# Mutating a minibinder against the ACB domain of zebrafish ACBD5-B

This site on the ACB domain of acyl-CoA-binding domain-containing protein 5-B, from Danio rerio, posed a problem of mixed chemistry. Its helices and loops placed valine, isoleucine, leucine and tyrosine beside charged and polar side chains. A binder had to cover nonpolar surface while leaving the neighboring polar groups either a partner or access to water.

Target sequence: AQKRFEAAVKVIRSLPEDGSYDLSDDMLVLFYSYYKQATEGPCNTLKPNSWDPIGKAKWEAWKDLGNMSKDQAMTEYVQEIQLIIETLPV

Starting minibinder, 64 residues: PFSAAVKQEILETLLEIGANAPESLIPRFLLMLLRAIKEARSDREMRRAIRRIRRDIRRARAAN

Backbone model:
């Protein structure tokens, strides 16, 4: 799980920034939540005092994962990539 | 669209790029795979592209 998770993170970070293969904001928020859960465990920070809707959404998504284990979060991160592949256009 | 087996091969190739490609080349290999996903018209064409990408990763690793 750890090695697959590490590989997946490198791939997501390497996606082209020119808009051709951009992830939606919803997908970015979801990947962020699994990443934080996998690396830091359940959300342990206070709600951010932020005017940034994306930053708030990211925190809420992480908080909502609850007590999901680090290993499960790593698995979910990789599995989310599979879902994107399964929805690719012809 | 691709079969479930080929979709799984695509995932494994993405992970191979992240795990095994030299880090400076990850964007290049990823772009090759993404373009193949858009352009291949069949499972056979997609598998051919995957074999080429995997071969190129092995060669890039050996050059280090």

All structures and outcomes described here were computed, and none was measured in the laboratory. Each variant was made from the template, meaning the best design up to that point. Mutations were always in the binder, and target residues are identified as such.

1. Leu15Tyr and Gly18Ala in helix 1, with Pro27Leu in helix 2, underperformed the starting design by a wide margin in silico. Leu15 had rested against the target's Arg4, Ala7 and Ala8, while Gly18 and Pro27 had only grazed the same target helix. The variant had no reliable binding pose. All three side chains grew, so crowding was a plausible cause.

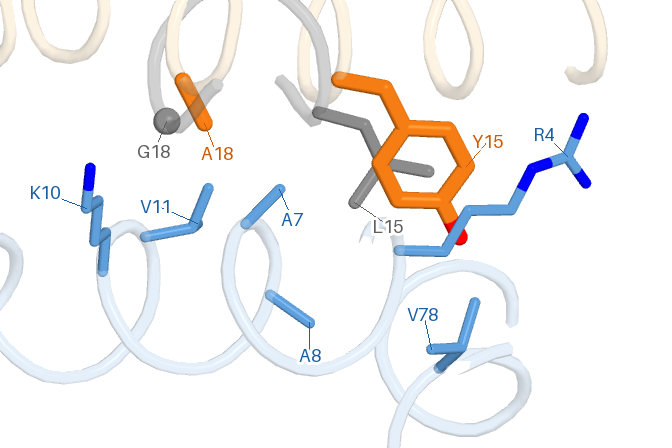
Leu15Tyr and Gly18Ala, with old side chains in gray, new ones in orange, and target Arg4, Ala7, Ala8, Lys10, Val11 and Val78 in blue. Only one of the repeated predictions is pictured each time, with dashes for its possible hydrogen bonds; the discussion ignores those that don't recur across predictions.

2. Lys7Tyr in helix 1, with Ile26Glu and Ile37Tyr in helix 2, greatly underperformed in silico. Lys7 had hydrogen-bonded to the backbone of target Glu86, and the isoleucines had lain against target Lys10 and Leu88, respectively. No dependable complex emerged. Glutamate might in principle have paired with the target lysine, but that possibility did not rescue this combination.

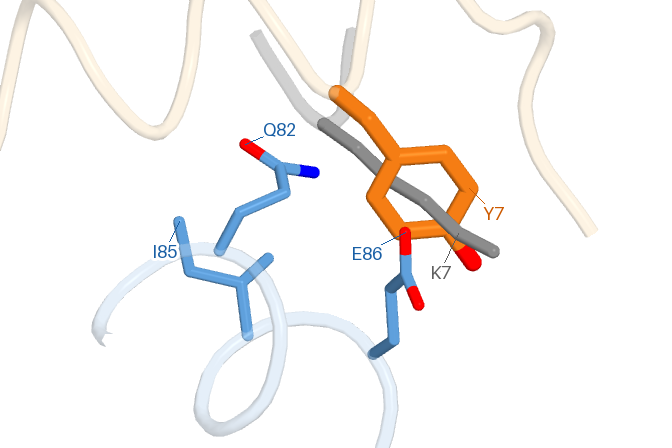
Lys7Tyr beside target Gln82, Ile85 and Glu86.

3. Leu11Phe in helix 1 and Leu34Phe in helix 2 slightly outperformed the template in silico. Phe11 kept leucine's contacts with target Ile81, Gln82 and Ile85 and also reached Val78, while Phe34 touched target Leu15 as well as Tyr21. The rings probably covered more nonpolar surface, although their contributions could not be separated. Both mutations were carried forward.

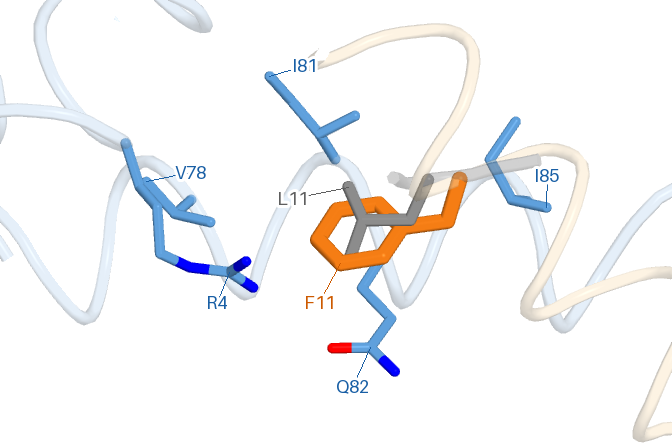
Leu11Phe among target Arg4, Val78, Ile81, Gln82 and Ile85.

4. With Gln8Tyr and Ala19Tyr in helix 1 and Ile26His in helix 2, the variant underperformed severely in silico. Tyr19 gained packing against target Lys3, Arg4 and Ala7. However, Tyr8 lost glutamine's hydrogen bond to target Gln82, and His26 kept target Lys10 but left Ser14. The added aromatic contact apparently could not offset the other changes.

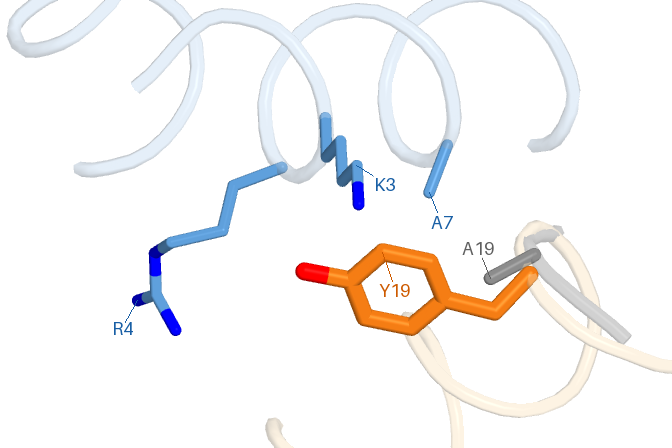
Ala19Tyr beside target Lys3, Arg4 and Ala7.

5. Pro1Ser at the N-terminus, Pro27Lys and the reversion Phe34Leu outperformed the template in silico. Ser1 still touched target Val90, and Lys27 only brushed target Ser14 and Pro16. Leu34 kept target Tyr21 and exchanged Leu15 for Pro16. Elsewhere, binder Glu23 formed a salt bridge with target Lys10, and binder Lys7 regained target Ile85, so the benefit may have been indirect. This variant became the template.

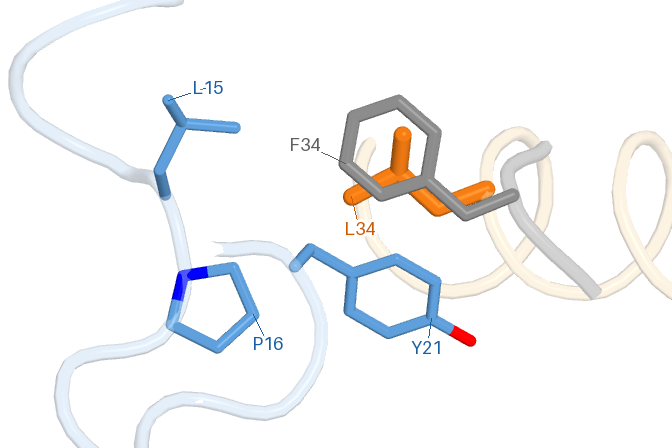
Phe34Leu with target Leu15, Pro16 and Tyr21.

6. Ser24Ala in helix 2, Ile57Val in helix 3 and Asn64Gln at the C-terminus together outperformed in silico. None of these positions made a lasting target contact before or after, so contacts did not explain the gain. Alanine favors helices more than serine does and may have steadied the binder. All three mutations were kept.

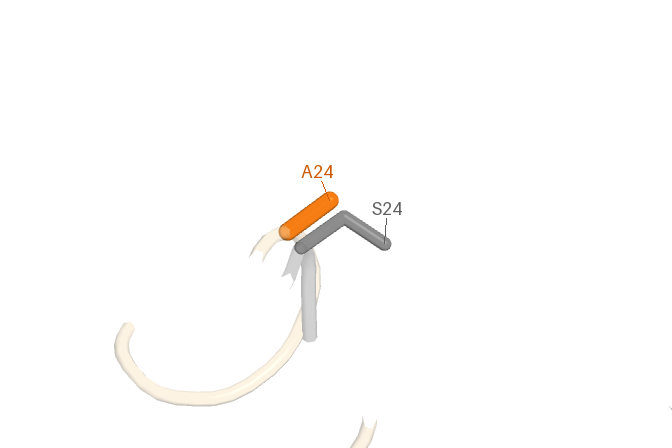
Ser24Ala, with no target residue near enough to be drawn.

7. Glu23Pro and Lys27Thr, both in helix 2, roughly matched the template in silico. Pro23 gave up the salt bridge to target Lys10, while Thr27 hydrogen-bonded to the backbone of target Ser14 and leaned on Pro16. The loss and gain may have canceled, or both may have mattered little. Neither mutation was retained.

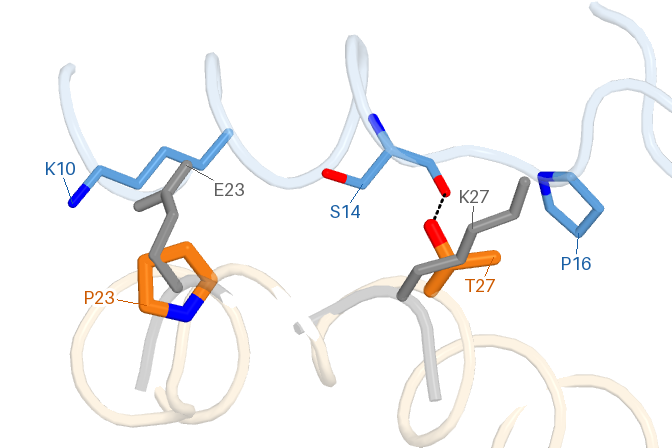
Lys27Thr and Glu23Pro near target Lys10, Ser14 and Pro16.

8. The helix 2 mutations Ile26Gln, Leu30Arg and Arg35Leu underperformed heavily in silico. Leu30 had nestled against target Val11, Ser14 and Leu15, and Ile26 against target Lys10, whereas Arg35 had scarcely reached target Tyr21. The variant could not be placed with confidence. Putting arginine's charge on a largely nonpolar patch was a likely cost, though it was not tested alone.

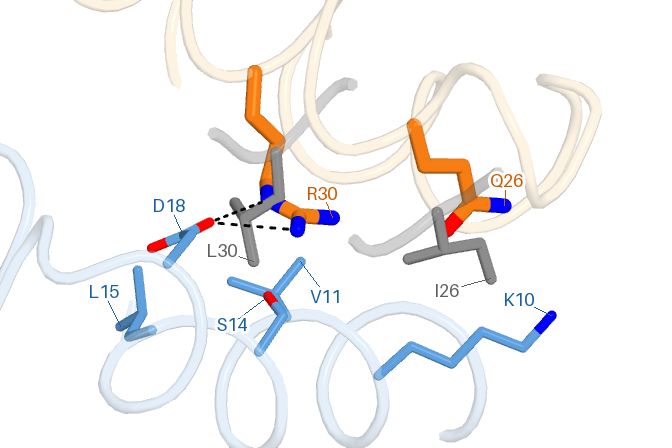
Leu30Arg and Ile26Gln with target Lys10, Val11, Ser14, Leu15 and Asp18.

9. Glu12Gln in helix 1 and Lys38Trp in helix 2 left performance in silico about unchanged. Neutral Gln12 lost the salt bridge to target Arg4. Trp38 stayed against target Tyr21 but lacked lysine's hydrogen bond to the backbone of target Ser20. These polar links seemed dispensable here, perhaps because water competes for such groups. The template stood.

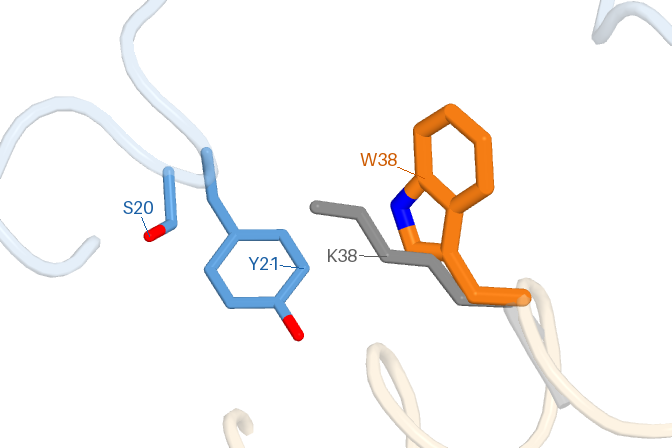
Lys38Trp beside target Ser20 and Tyr21.

10. Pairing Phe11His with Gly18Asp in helix 1 gave a variant that greatly underperformed in silico. Phe11 had covered target Val78, Ile81, Gln82 and Ile85, and Gly18 had sat just within reach of target Ala7, Lys10 and Val11. No trustworthy pose remained. A more polar ring, or a carboxylate where there had been no side chain, could have disrupted the fit.

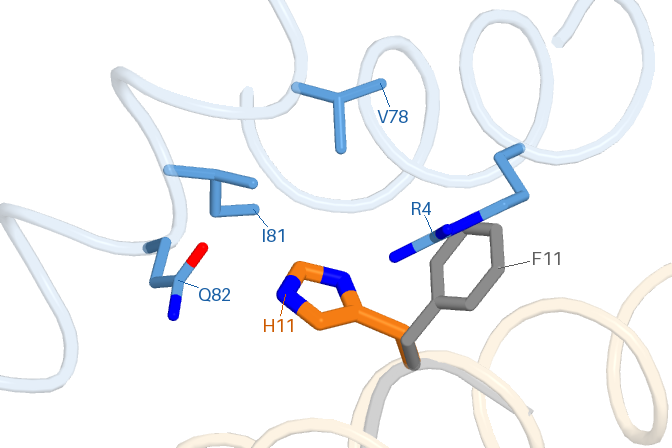
Phe11His with target Arg4, Val78, Ile81 and Gln82, the old binder laid onto the new pose.

11. Leu14Met in helix 1, with Ile26Asp and Leu34Ile, underperformed in silico. Met14 reached target Val11 in addition to Ile85, and Ile34 kept target Pro16 and Tyr21. Asp26 traded packing against target Lys10 for a hydrogen bond to Ser14, and binder Glu23 lost its salt bridge. Position 26 may have been better suited to covering the lysine's hydrocarbon stem than to polar bonding.

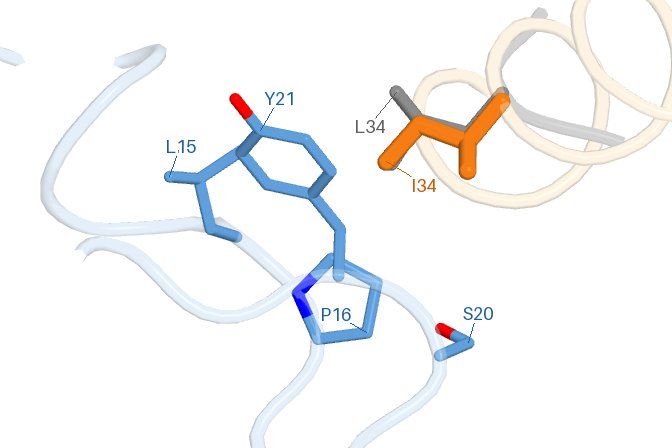
Leu34Ile near target Leu15, Pro16, Ser20 and Tyr21.

12. The variant carrying Gly18Glu, Leu30Tyr and Arg35Tyr underperformed by a large margin in silico. Its placement was too uncertain to assign new contacts. Gly18 and Leu30 had both been near target Val11, one from each binder helix, so larger and more polar side chains may have kept the surfaces apart.

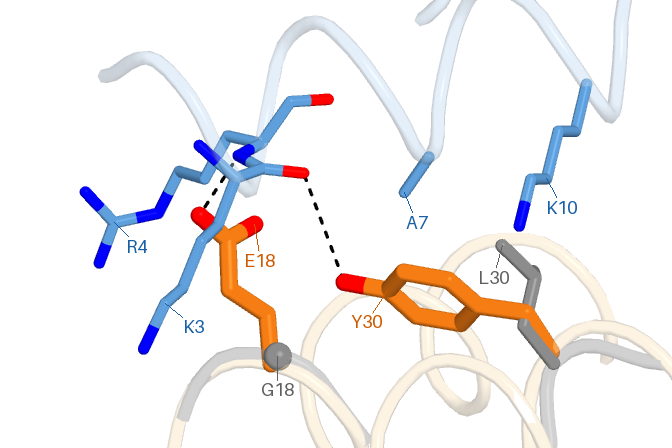
Leu30Tyr and Gly18Glu with target Lys3, Arg4, Ala7 and Lys10, the old binder superimposed on the new pose.

13. Lys7Gln and Arg35Trp underperformed the template in silico. Gln7 still lay against target Ile85 and Glu86 but no longer hydrogen-bonded to the latter's backbone, perhaps because glutamine is shorter and uncharged. Trp35 found no stable target contact, and binder Lys38 lost its packing against target Tyr21. Either mutation could have been responsible.

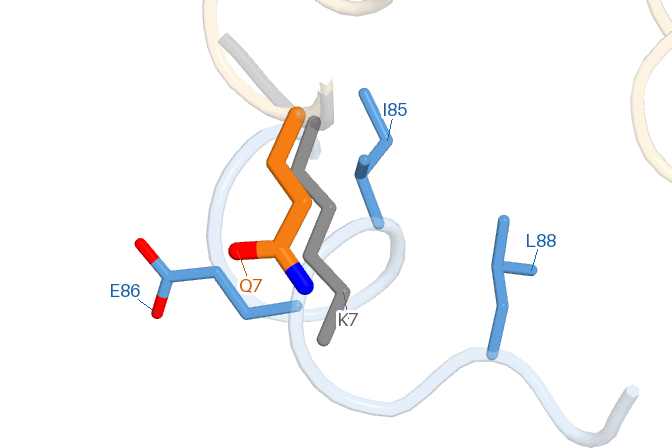
Lys7Gln beside target Ile85, Glu86 and Leu88.

14. Combining Leu14Met with Leu34Phe led to slight underperformance in silico. Both residues gained neighbors, Met14 adding target Ile81 and Phe34 adding target Leu15. Meanwhile, binder Leu30 shifted from target Leu15 to Pro16, binder Lys7 left target Ile85, and Glu23 lost its salt bridge. The larger side chains appeared to rearrange the packing without improving it.

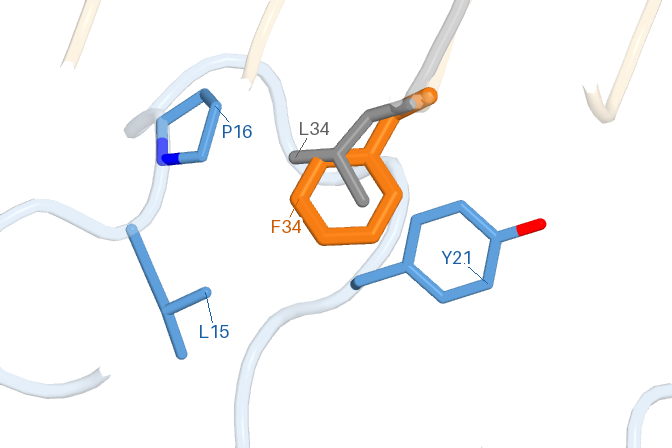
Leu34Phe with target Leu15, Pro16 and Tyr21.

15. Glu23Tyr and Lys27Glu performed on a par with the template in silico and were not kept. Tyr23 offered no steady contact in place of the salt bridge to target Lys10, while Glu27 settled against target Pro16. Tolerance of a lost charge together with a reversed one suggested that this edge of the interface was permissive.

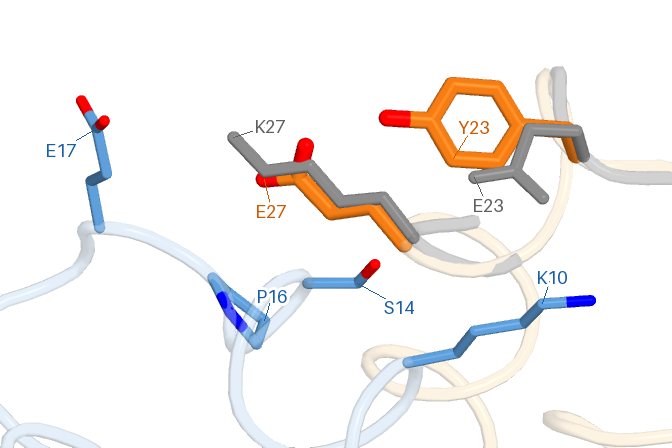
Lys27Glu and Glu23Tyr near target Lys10, Ser14, Pro16 and Glu17.

16. Leu25Phe, Lys27Thr and Lys38Arg, all in helix 2, made no clear difference in silico. Position 25 remained out of steady contact. Thr27 bonded to the backbone of target Ser14, and Arg38 kept lysine's contacts while adding a hydrogen bond to target Tyr21. Losses at binder Glu23, Leu30 and Leu34 may have offset these bonds, and the template was unchanged.

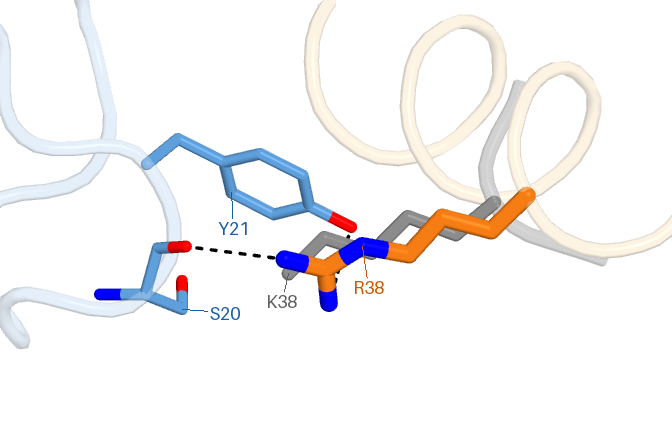
Lys38Arg beside target Ser20 and Tyr21.

17. With Leu14Ala, Ala24Ser and Lys27Pro, the variant was about level with the template in silico and did not replace it. Ala14 lost leucine's contact with target Ile85, Ser24 made no lasting contact, and Pro27 met target Ser14. Binder Lys7 shifted its packing to target Leu88, which binder Phe2 also reached, possibly compensating for the smaller side chain at position 14.

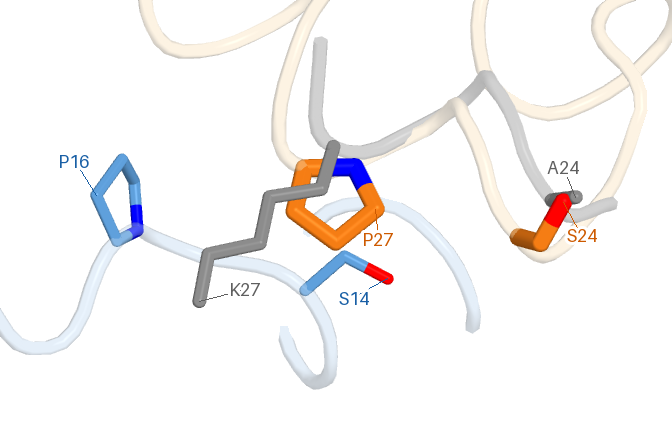
Lys27Pro and Ala24Ser with target Ser14 and Pro16.

18. Phe11His, Glu12Gln and Glu23Asp underperformed in silico. His11 hydrogen-bonded to the backbone of target Val78 but no longer packed against that residue or Ile85. Gln12 lost the salt bridge to target Arg4, whereas Asp23 preserved the one to target Lys10. Binder Lys7 and Gln8 also lost their hydrogen bonds. Since Glu12Gln had been tolerated in variant 9, histidine was the likeliest cause.

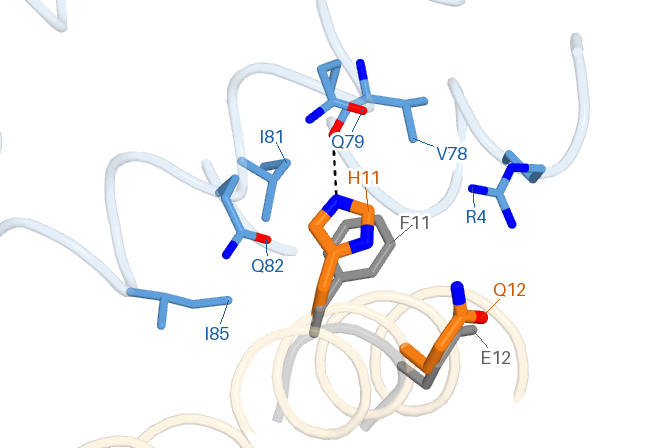
Phe11His and Glu12Gln among target Arg4, Val78, Gln79, Ile81, Gln82 and Ile85.

The best design overall was variant 6, which far outperformed the starting design in silico and had a confidently predicted interface. It carried Pro1Ser, Leu11Phe, Ser24Ala, Pro27Lys, Ile57Val and Asn64Gln.

Final sequence: SFSAAVKQEIFETLLEIGANAPEALIKRFLLMLLRAIKEARSDREMRRAIRRIRRDVRRARAAQ

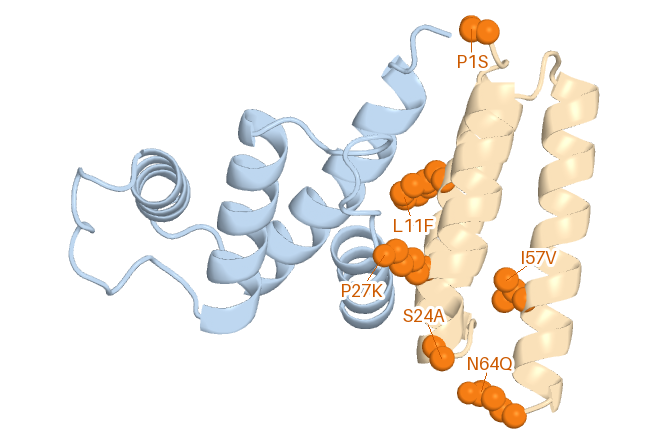
The whole final complex, with the target in pale blue, the binder in pale orange, and side chains that differ from the start as orange spheres.

The predictions favored a nonpolar face spread over two binder helices. On helix 1, Phe11 covered target Val78, Ile81 and Ile85, supported by binder Ile10 and Leu14, while binder Leu15 met target Arg4 and Ala8. On helix 2, aliphatic side chains were preferred: Ile26 against target Lys10, Leu30 against target Val11, Ser14 and Leu15, and the binder's Leu31 and Leu34 against target Pro16 and Tyr21. Extra bulk at positions 14 and 34 brought no consistent benefit.

Around that face, the predictions favored keeping Lys7 and Gln8 as hydrogen-bond partners for the target's Glu86 backbone and Gln82, respectively. The salt bridges from binder Glu12 and Glu23 appeared replaceable, and positions 27 and 38 accepted varied side chains. The changes to avoid, all inferred from combined mutations, were histidine at 11, polar residues at 26, arginine or tyrosine at 30, and replacement of Gly18, where even alanine appeared in a variant with no reliable predicted pose.